# Reading a minibinder's interface with ribonuclease P protein component 3

The starting design is a helical minibinder of 71 residues, and the modeling cannot settle where it sits on its target. That target is ribonuclease P protein component 3 from Archaea, a subunit of the enzyme that trims precursor tRNAs. None of these binders has been made or tested, so every structure and binding effect is a prediction.

Target sequence: MEQIFITETNFDKARKLIKENKNKQIIFSSEDDELNRKILEKENINILLINQTGRKDFQKQRNSGFNHVLAKIAKKKNVAIGINLDEIISSEGKEKAKILARISQNIKICNKNKLKMKFIALNLDNQRNSFDLKSLGLILGMPTWMVVEIAN

Starting design: QKLKLLGESAKEVAIRAFARIGIPESKTLEALKKNGIIDDDEEIAKFLNKLYNAIQENDEDAIEELLKPFQ

Each candidate adds mutations to the running best, which is initially the starting design, and is compared with it. Mutations always belong to the binder, and target residues are identified as such.

## Helix 4 and the loop leading into it

If we introduce N58G and E64F, the prediction is far tighter binding. The binder now takes a definite position, with the backbone of G58 hydrogen bonding to target R62 and the ring of F64 resting against target G93 and K94. Glycine may let the loop turn more easily, while phenylalanine can cover exposed backbone and the hydrocarbon stem of a lysine. Their shares of the gain cannot be separated, and both are carried forward.

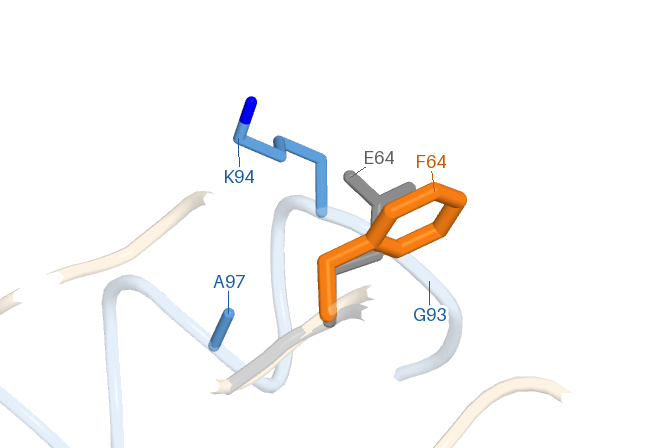
E64F beside target G93, K94 and A97, with the old side chain gray, the new one orange and target residues blue. These views use one predicted model apiece and draw its polar contacts as dashes; the text counts only contacts that most of the models share.

On this prediction, G58Q with E60F would make binding weaker. Q58 keeps the backbone bond and adds hydrogen bonds to target R62 and A101. On helix 4, F60 trades a salt bridge with target R62 for packing. Elsewhere, binder L48 and I55 lose touch with target I139 and L140, respectively, so the local gains may come at the expense of helix 3's fit.

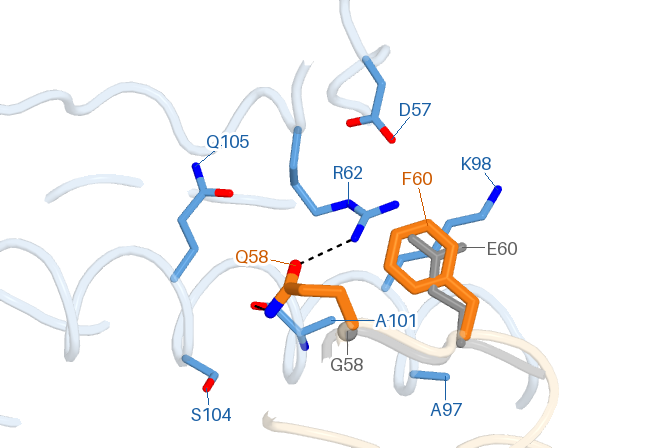
E60F and G58Q near target D57, R62, K98 and A101.

With G58L and E60W, the binder is expected to hold the target far less firmly. G58 and E60 both engage target R62 in the running best, but this candidate has no reliable placement. Two bulky, hydrophobic side chains may be too much for this turn beside a charged surface.

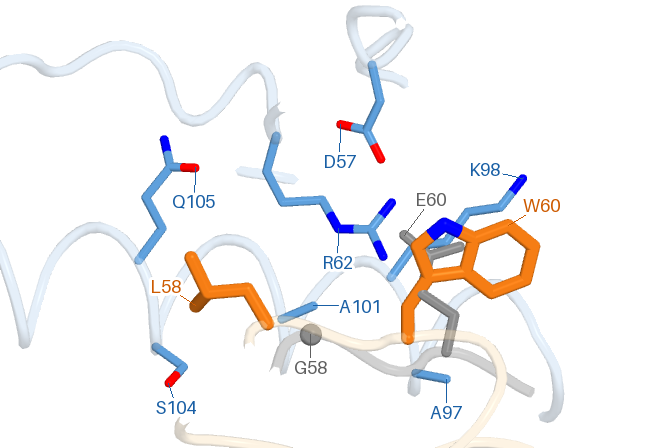
E60W and G58L with target R62, A97, K98 and A101.

## Where helices 1, 3 and 4 meet the target

When L51M and I63Q are modeled, the complex is greatly destabilized. Binder L51, on helix 3, ordinarily lies against target I139, and binder I63, on helix 4, against target A97. After the change, no dependable arrangement emerges. Both partners are nonpolar, so a more flexible methionine and a polar glutamine plausibly suit them less well.

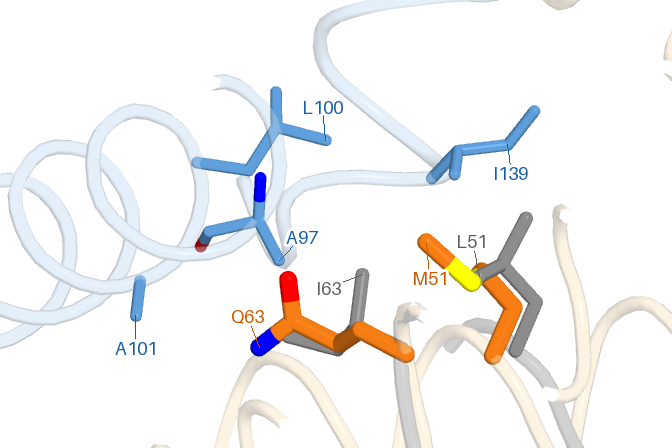
I63Q and L51M among target A97, L100, A101 and I139.

Against the running best, I21Y with L51R likely loses on binding by a wide margin. On helix 1, binder I21 normally touches target I88 and hydrogen bonds through its backbone to target K96. The mutant cannot be placed with confidence. A large ring there, or a charge facing target I139, could each upset the hydrophobic fit.

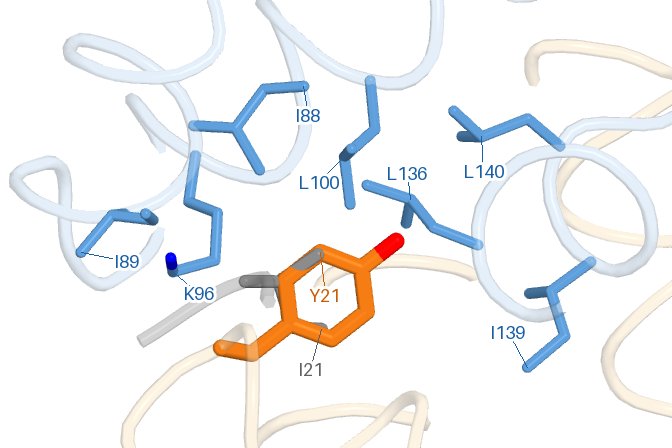
I21Y surrounded by target I88, K96, L100 and L136.

The I21Y and E60Q form of the binder is predicted to grip far less tightly. Again its position is unresolved, leaving no new contacts to inspect. Glutamine lacks the charge for E60's salt bridge with target R62. Tyrosine recurs from the previous candidate, which casts suspicion on it without isolating its effect.

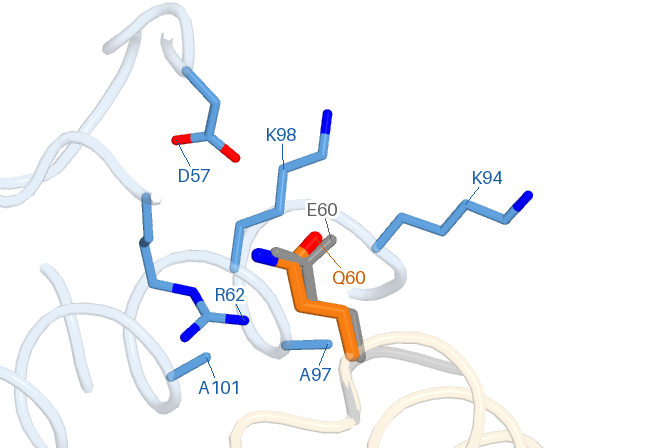
E60Q near target D57, R62, A97 and K98.

If we introduce L51F and I63V, we can expect much looser binding. F51 still meets target I139 and V63 still meets target A97, although binder L48 loses its contact with target I139. These small differences hardly explain so large a drop. Both replacements are hydrophobic, which suggests that size and shape matter too.

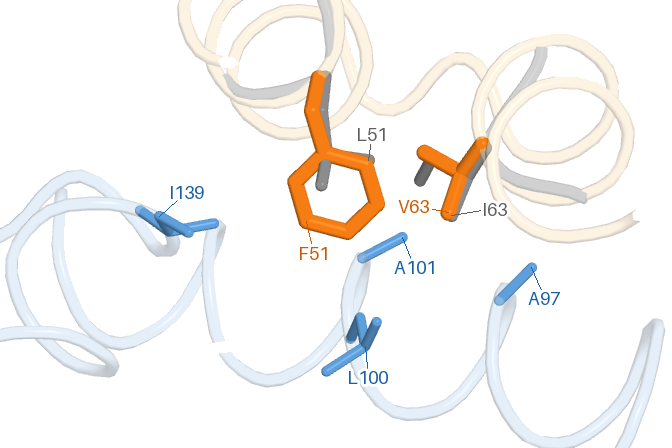
I63V and L51F with target A97, L100, A101 and I139.

On this prediction, Q56D with G58F would weaken binding. On helix 3, D56 exchanges glutamine's hydrogen bonds to target S104 and K108 for a salt bridge with that lysine. F58 keeps its backbone bond and spreads across target R62, S104, Q105 and K108. Meanwhile, binder R16 loses its salt bridge to target D132. The new contacts may shift the binder, or the loop may simply prefer glycine.

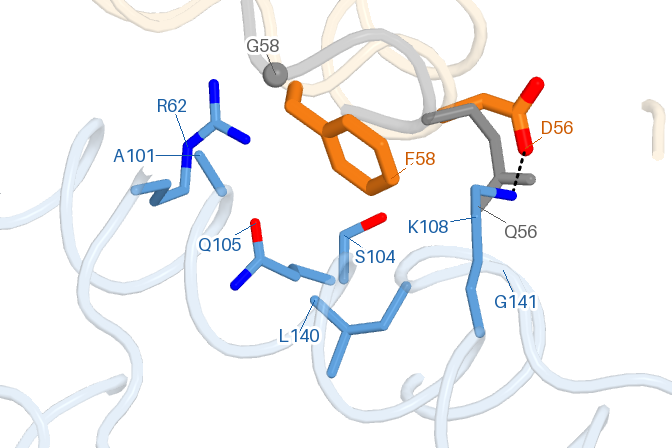
G58F and Q56D beside target R62, S104, Q105 and K108.

With R16K and I63Q, the modeled binder holds the target much less firmly. On helix 1, R16 lies against target D132 and pairs with its charge, whereas the shorter lysine only grazes that region. Q63 stays against target A97 and adds a hydrogen bond to its backbone, while binder I55 loses one to target S104. Lost reach at position 16 and added polarity at 63 are both plausible costs.

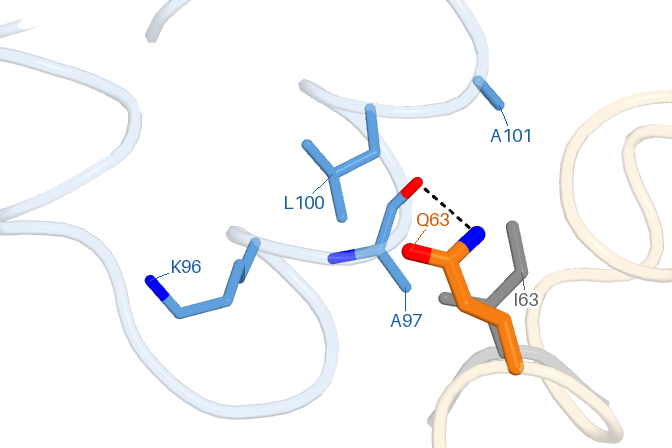
I63Q near target K96, A97, L100 and A101.

When R16Q and I55S are modeled, the complex is strongly destabilized, and the binder has no trustworthy position. Glutamine cannot reproduce R16's salt bridge to target D132. On helix 3, I55 covers target I139 and L140, a job for which small, polar serine seems poorly equipped. The running best still carries only N58G and E64F.

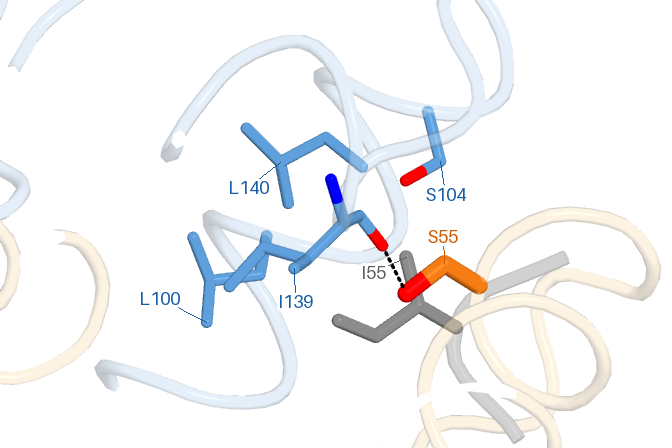
I55S facing target L100, S104, I139 and L140.

## Charged side chains around the interface

Against the running best, E8Q likely ties on binding. E8, in the loop before helix 1, only brushes target F131 and S135, while glutamine settles against the ring of target F131. This peripheral contact apparently adds little, and the mutation is not kept.

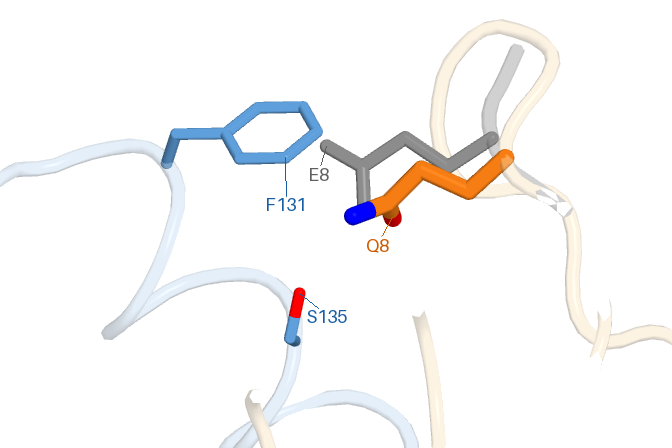
E8Q beside target F131 and S135.

The D61S form of the binder is predicted to grip about as tightly. D61, on helix 4, forms a salt bridge with target K94, whereas serine makes no lasting contact. Salt bridges open to water often contribute little, which may be the case here. The running best keeps D61.

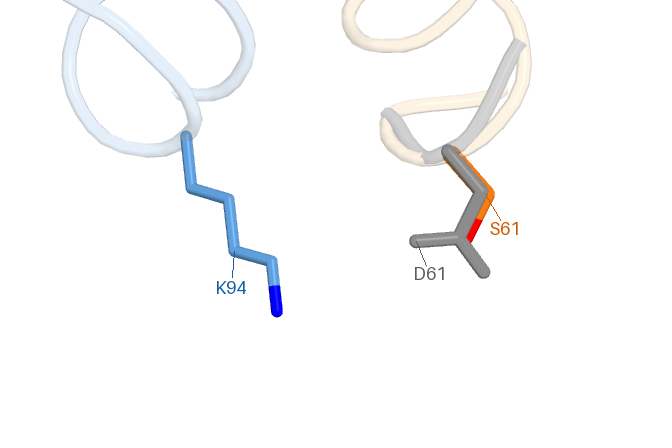
D61S opposite target K94.

If we introduce R20A, the computed binding becomes far tighter. R20, on helix 1, forms a salt bridge with target D132 but also brings its positive charge close to target R128. Alanine keeps the packing against target D132 and L136, and the backbones of binder A19 and A20 now hydrogen bond to target R128. Binder I21 also reaches target L136.

This single mutation earns the credit, probably by relieving repulsion and crowding. The gain comes even though binder positions 16 and 20 both lose their salt bridges to target D132. R20A joins the running best.

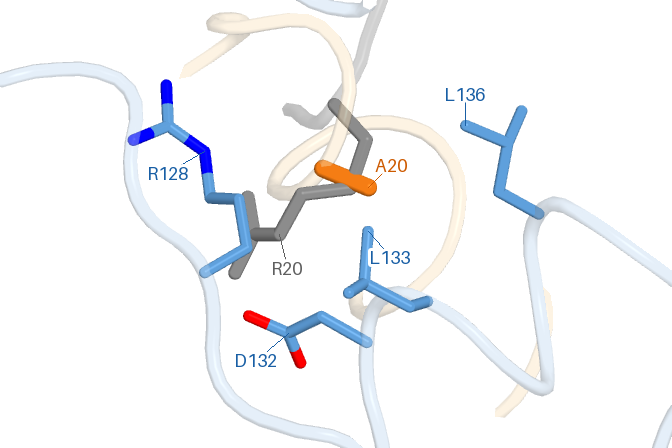
R20A among target R128, D132, L133 and L136.

## Around the target's nonpolar patch

On this prediction, G22I with I63L would make binding far weaker. Position 22, just after helix 1, has only glancing contact before and after, and L63 meets target A97 as isoleucine does. Binder R16 regains its salt bridge, but binder A17, Y52 and Q56 lose contacts with target S135, G141 and S104, respectively. A stiffer loop or a differently branched side chain may be reseating the binder.

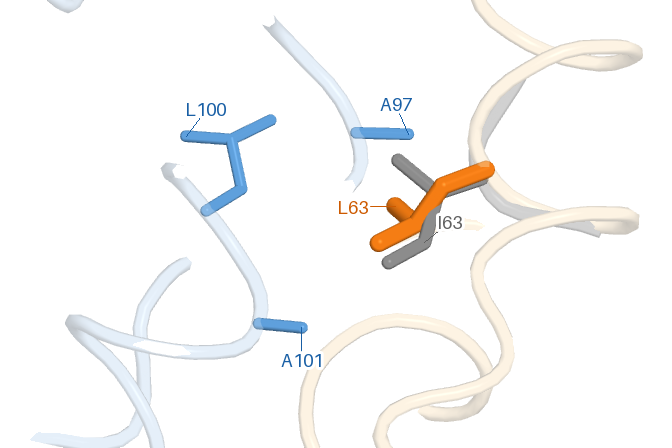
I63L beside target A97, L100 and A101.

With A19N and I55L, the binder is predicted to hold the target more firmly. On helix 1, N19 retains the backbone bond to target R128 and adds a hydrogen bond to target D132. Where I55 now touches only target L140, leucine spans target L100, I139 and L140, and binder I21 also gains target L100. Better coverage of this hydrophobic patch and the new polar contact may outweigh hydrogen bonds lost at binder A20 and Q56. Neither mutation is tested alone, and both are carried forward.

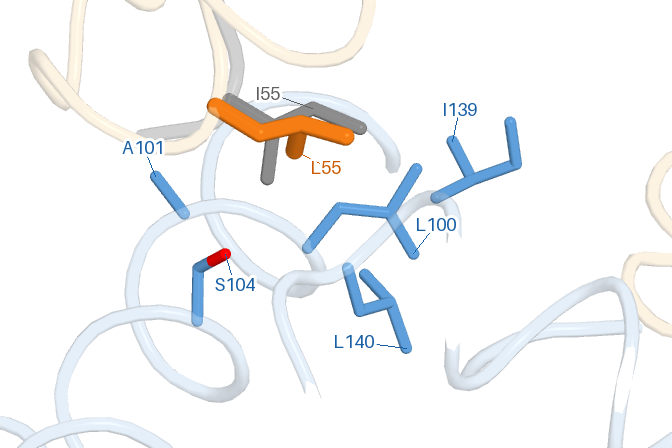
I55L facing target L100, S104, I139 and L140.

## The C-terminal end and the flanks of helices 1 and 4

When L67V and Q71S are modeled, the complex is essentially unaffected. Position 67, on helix 4, only skims target K96 with either side chain. The terminal Q71 leans on that lysine and hydrogen bonds to the backbone of target G93, and serine gives up both contacts. This end of the binder appears to contribute little, and neither mutation is kept.

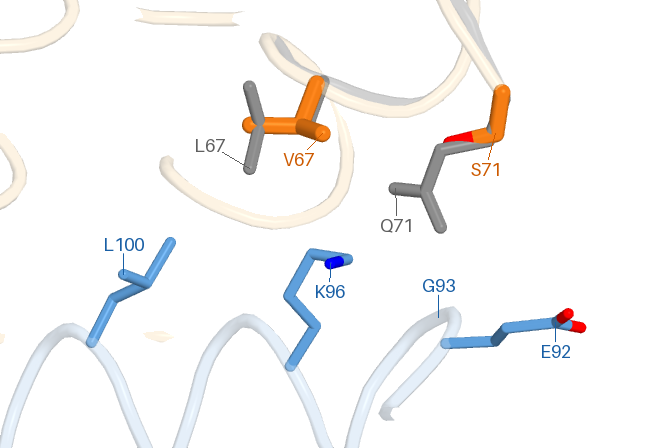
Q71S and L67V near target E92, G93, K96 and L100.

Against the running best, V13I with E60P likely comes out even on binding. Position 13, on helix 1, stays at the fringe of target S135 and I139. P60 lies against target R62 and K98, losing the salt bridge to the former but also removing a negative charge near target D57. Those effects may cancel, and proline is often tolerated at the start of a helix. The running best is unchanged.

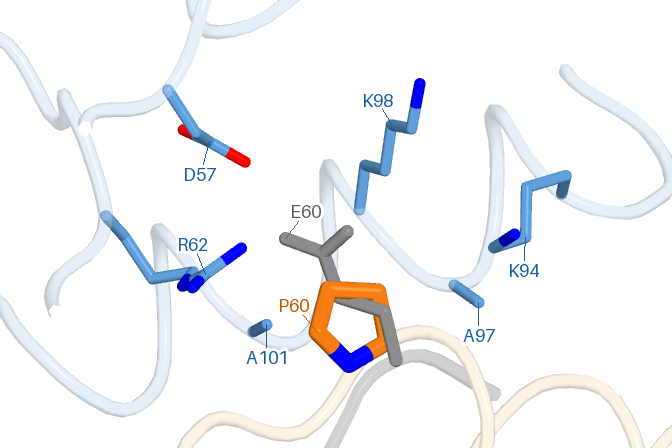
E60P with target D57, R62 and K98.

The E8I and N19Y form of the binder is expected to grip about as tightly. I8 remains marginal, like the glutamate it replaces. Y19 keeps the backbone bond to target R128 and swaps the hydrogen bond to target D132 for packing against both residues. That seems an even trade, and the pair is not adopted.

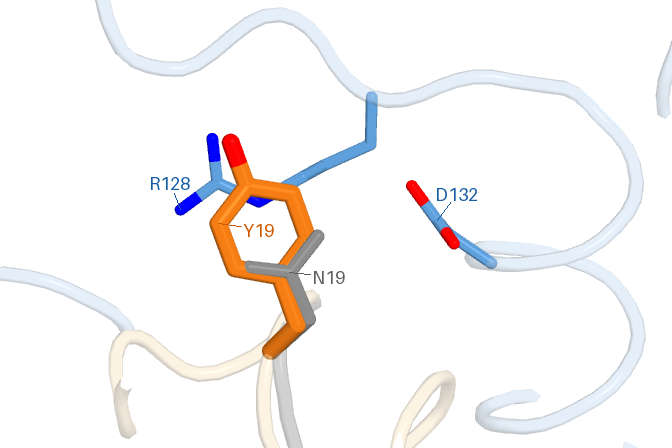
N19Y beside target R128 and D132.

If we introduce I21Y and G22M, the prediction is far looser binding. I21 nestles among target I88, L100 and L136. Tyrosine touches target I88 and K96 but loses both leucines and the backbone bond to that lysine. M22 reaches target R128, yet binder N19 loses its bond to target D132, and binder Y52 leaves target I139. A poorly fitting ring would agree with every I21Y candidate, though replacing the loop glycine may also hurt.

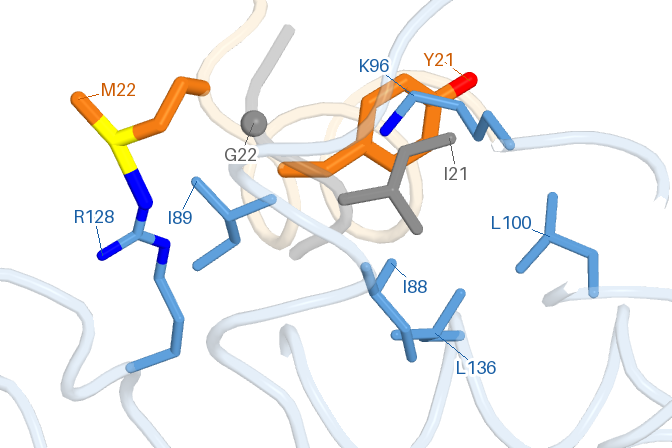
I21Y and G22M among target I88, K96, L100, R128 and L136.

## The interface as a whole

The best design overall carries A19N, R20A, I55L, N58G and E64F. It has a confidently modeled interface and is predicted to bind far better than the starting design.

Final sequence: QKLKLLGESAKEVAIRAFNAIGIPESKTLEALKKNGIIDDDEEIAKFLNKLYNALQEGDEDAIFELLKPFQ

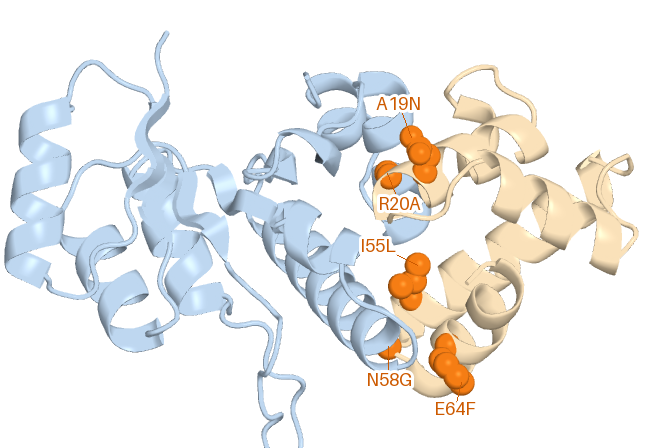
The whole final complex, with the target pale blue, the binder pale orange and side chains that differ from the start as orange spheres.

The predictions favor closely fitted aliphatic side chains at the center of the interface. Binder I21 sits among target I88, L100 and L136, binder L51 and L55 together cover target L100, I139 and L140, and binder I63 meets target A97 and A101. Every candidate that changes position 21, 51 or 63 fares far worse, even with conservative replacements, although each also carries a second mutation. Aromatic, polar and charged substitutions are best avoided here.

Beside target R128 and D132, the clearest preference is for small, uncharged alanine over arginine at binder position 20. Binder position 19 offers its backbone to target R128 and appears to accept asparagine or tyrosine, while binder R16 rests against target F131 and D132. Across the interface, the favored combination is glycine at binder position 58, next to target R62, and phenylalanine at 64, over target G93 and K94. Candidates with larger residues in place of binder G22 or G58 all lose ground.

Binder positions 8, 13, 60, 61, 67 and 71 each tolerate at least one substitution with little predicted effect. An extra hydrogen bond or salt bridge is no guarantee of improvement, and the predictions favor preserving the hydrophobic fit and the loop glycines while keeping positive charge away from target R128.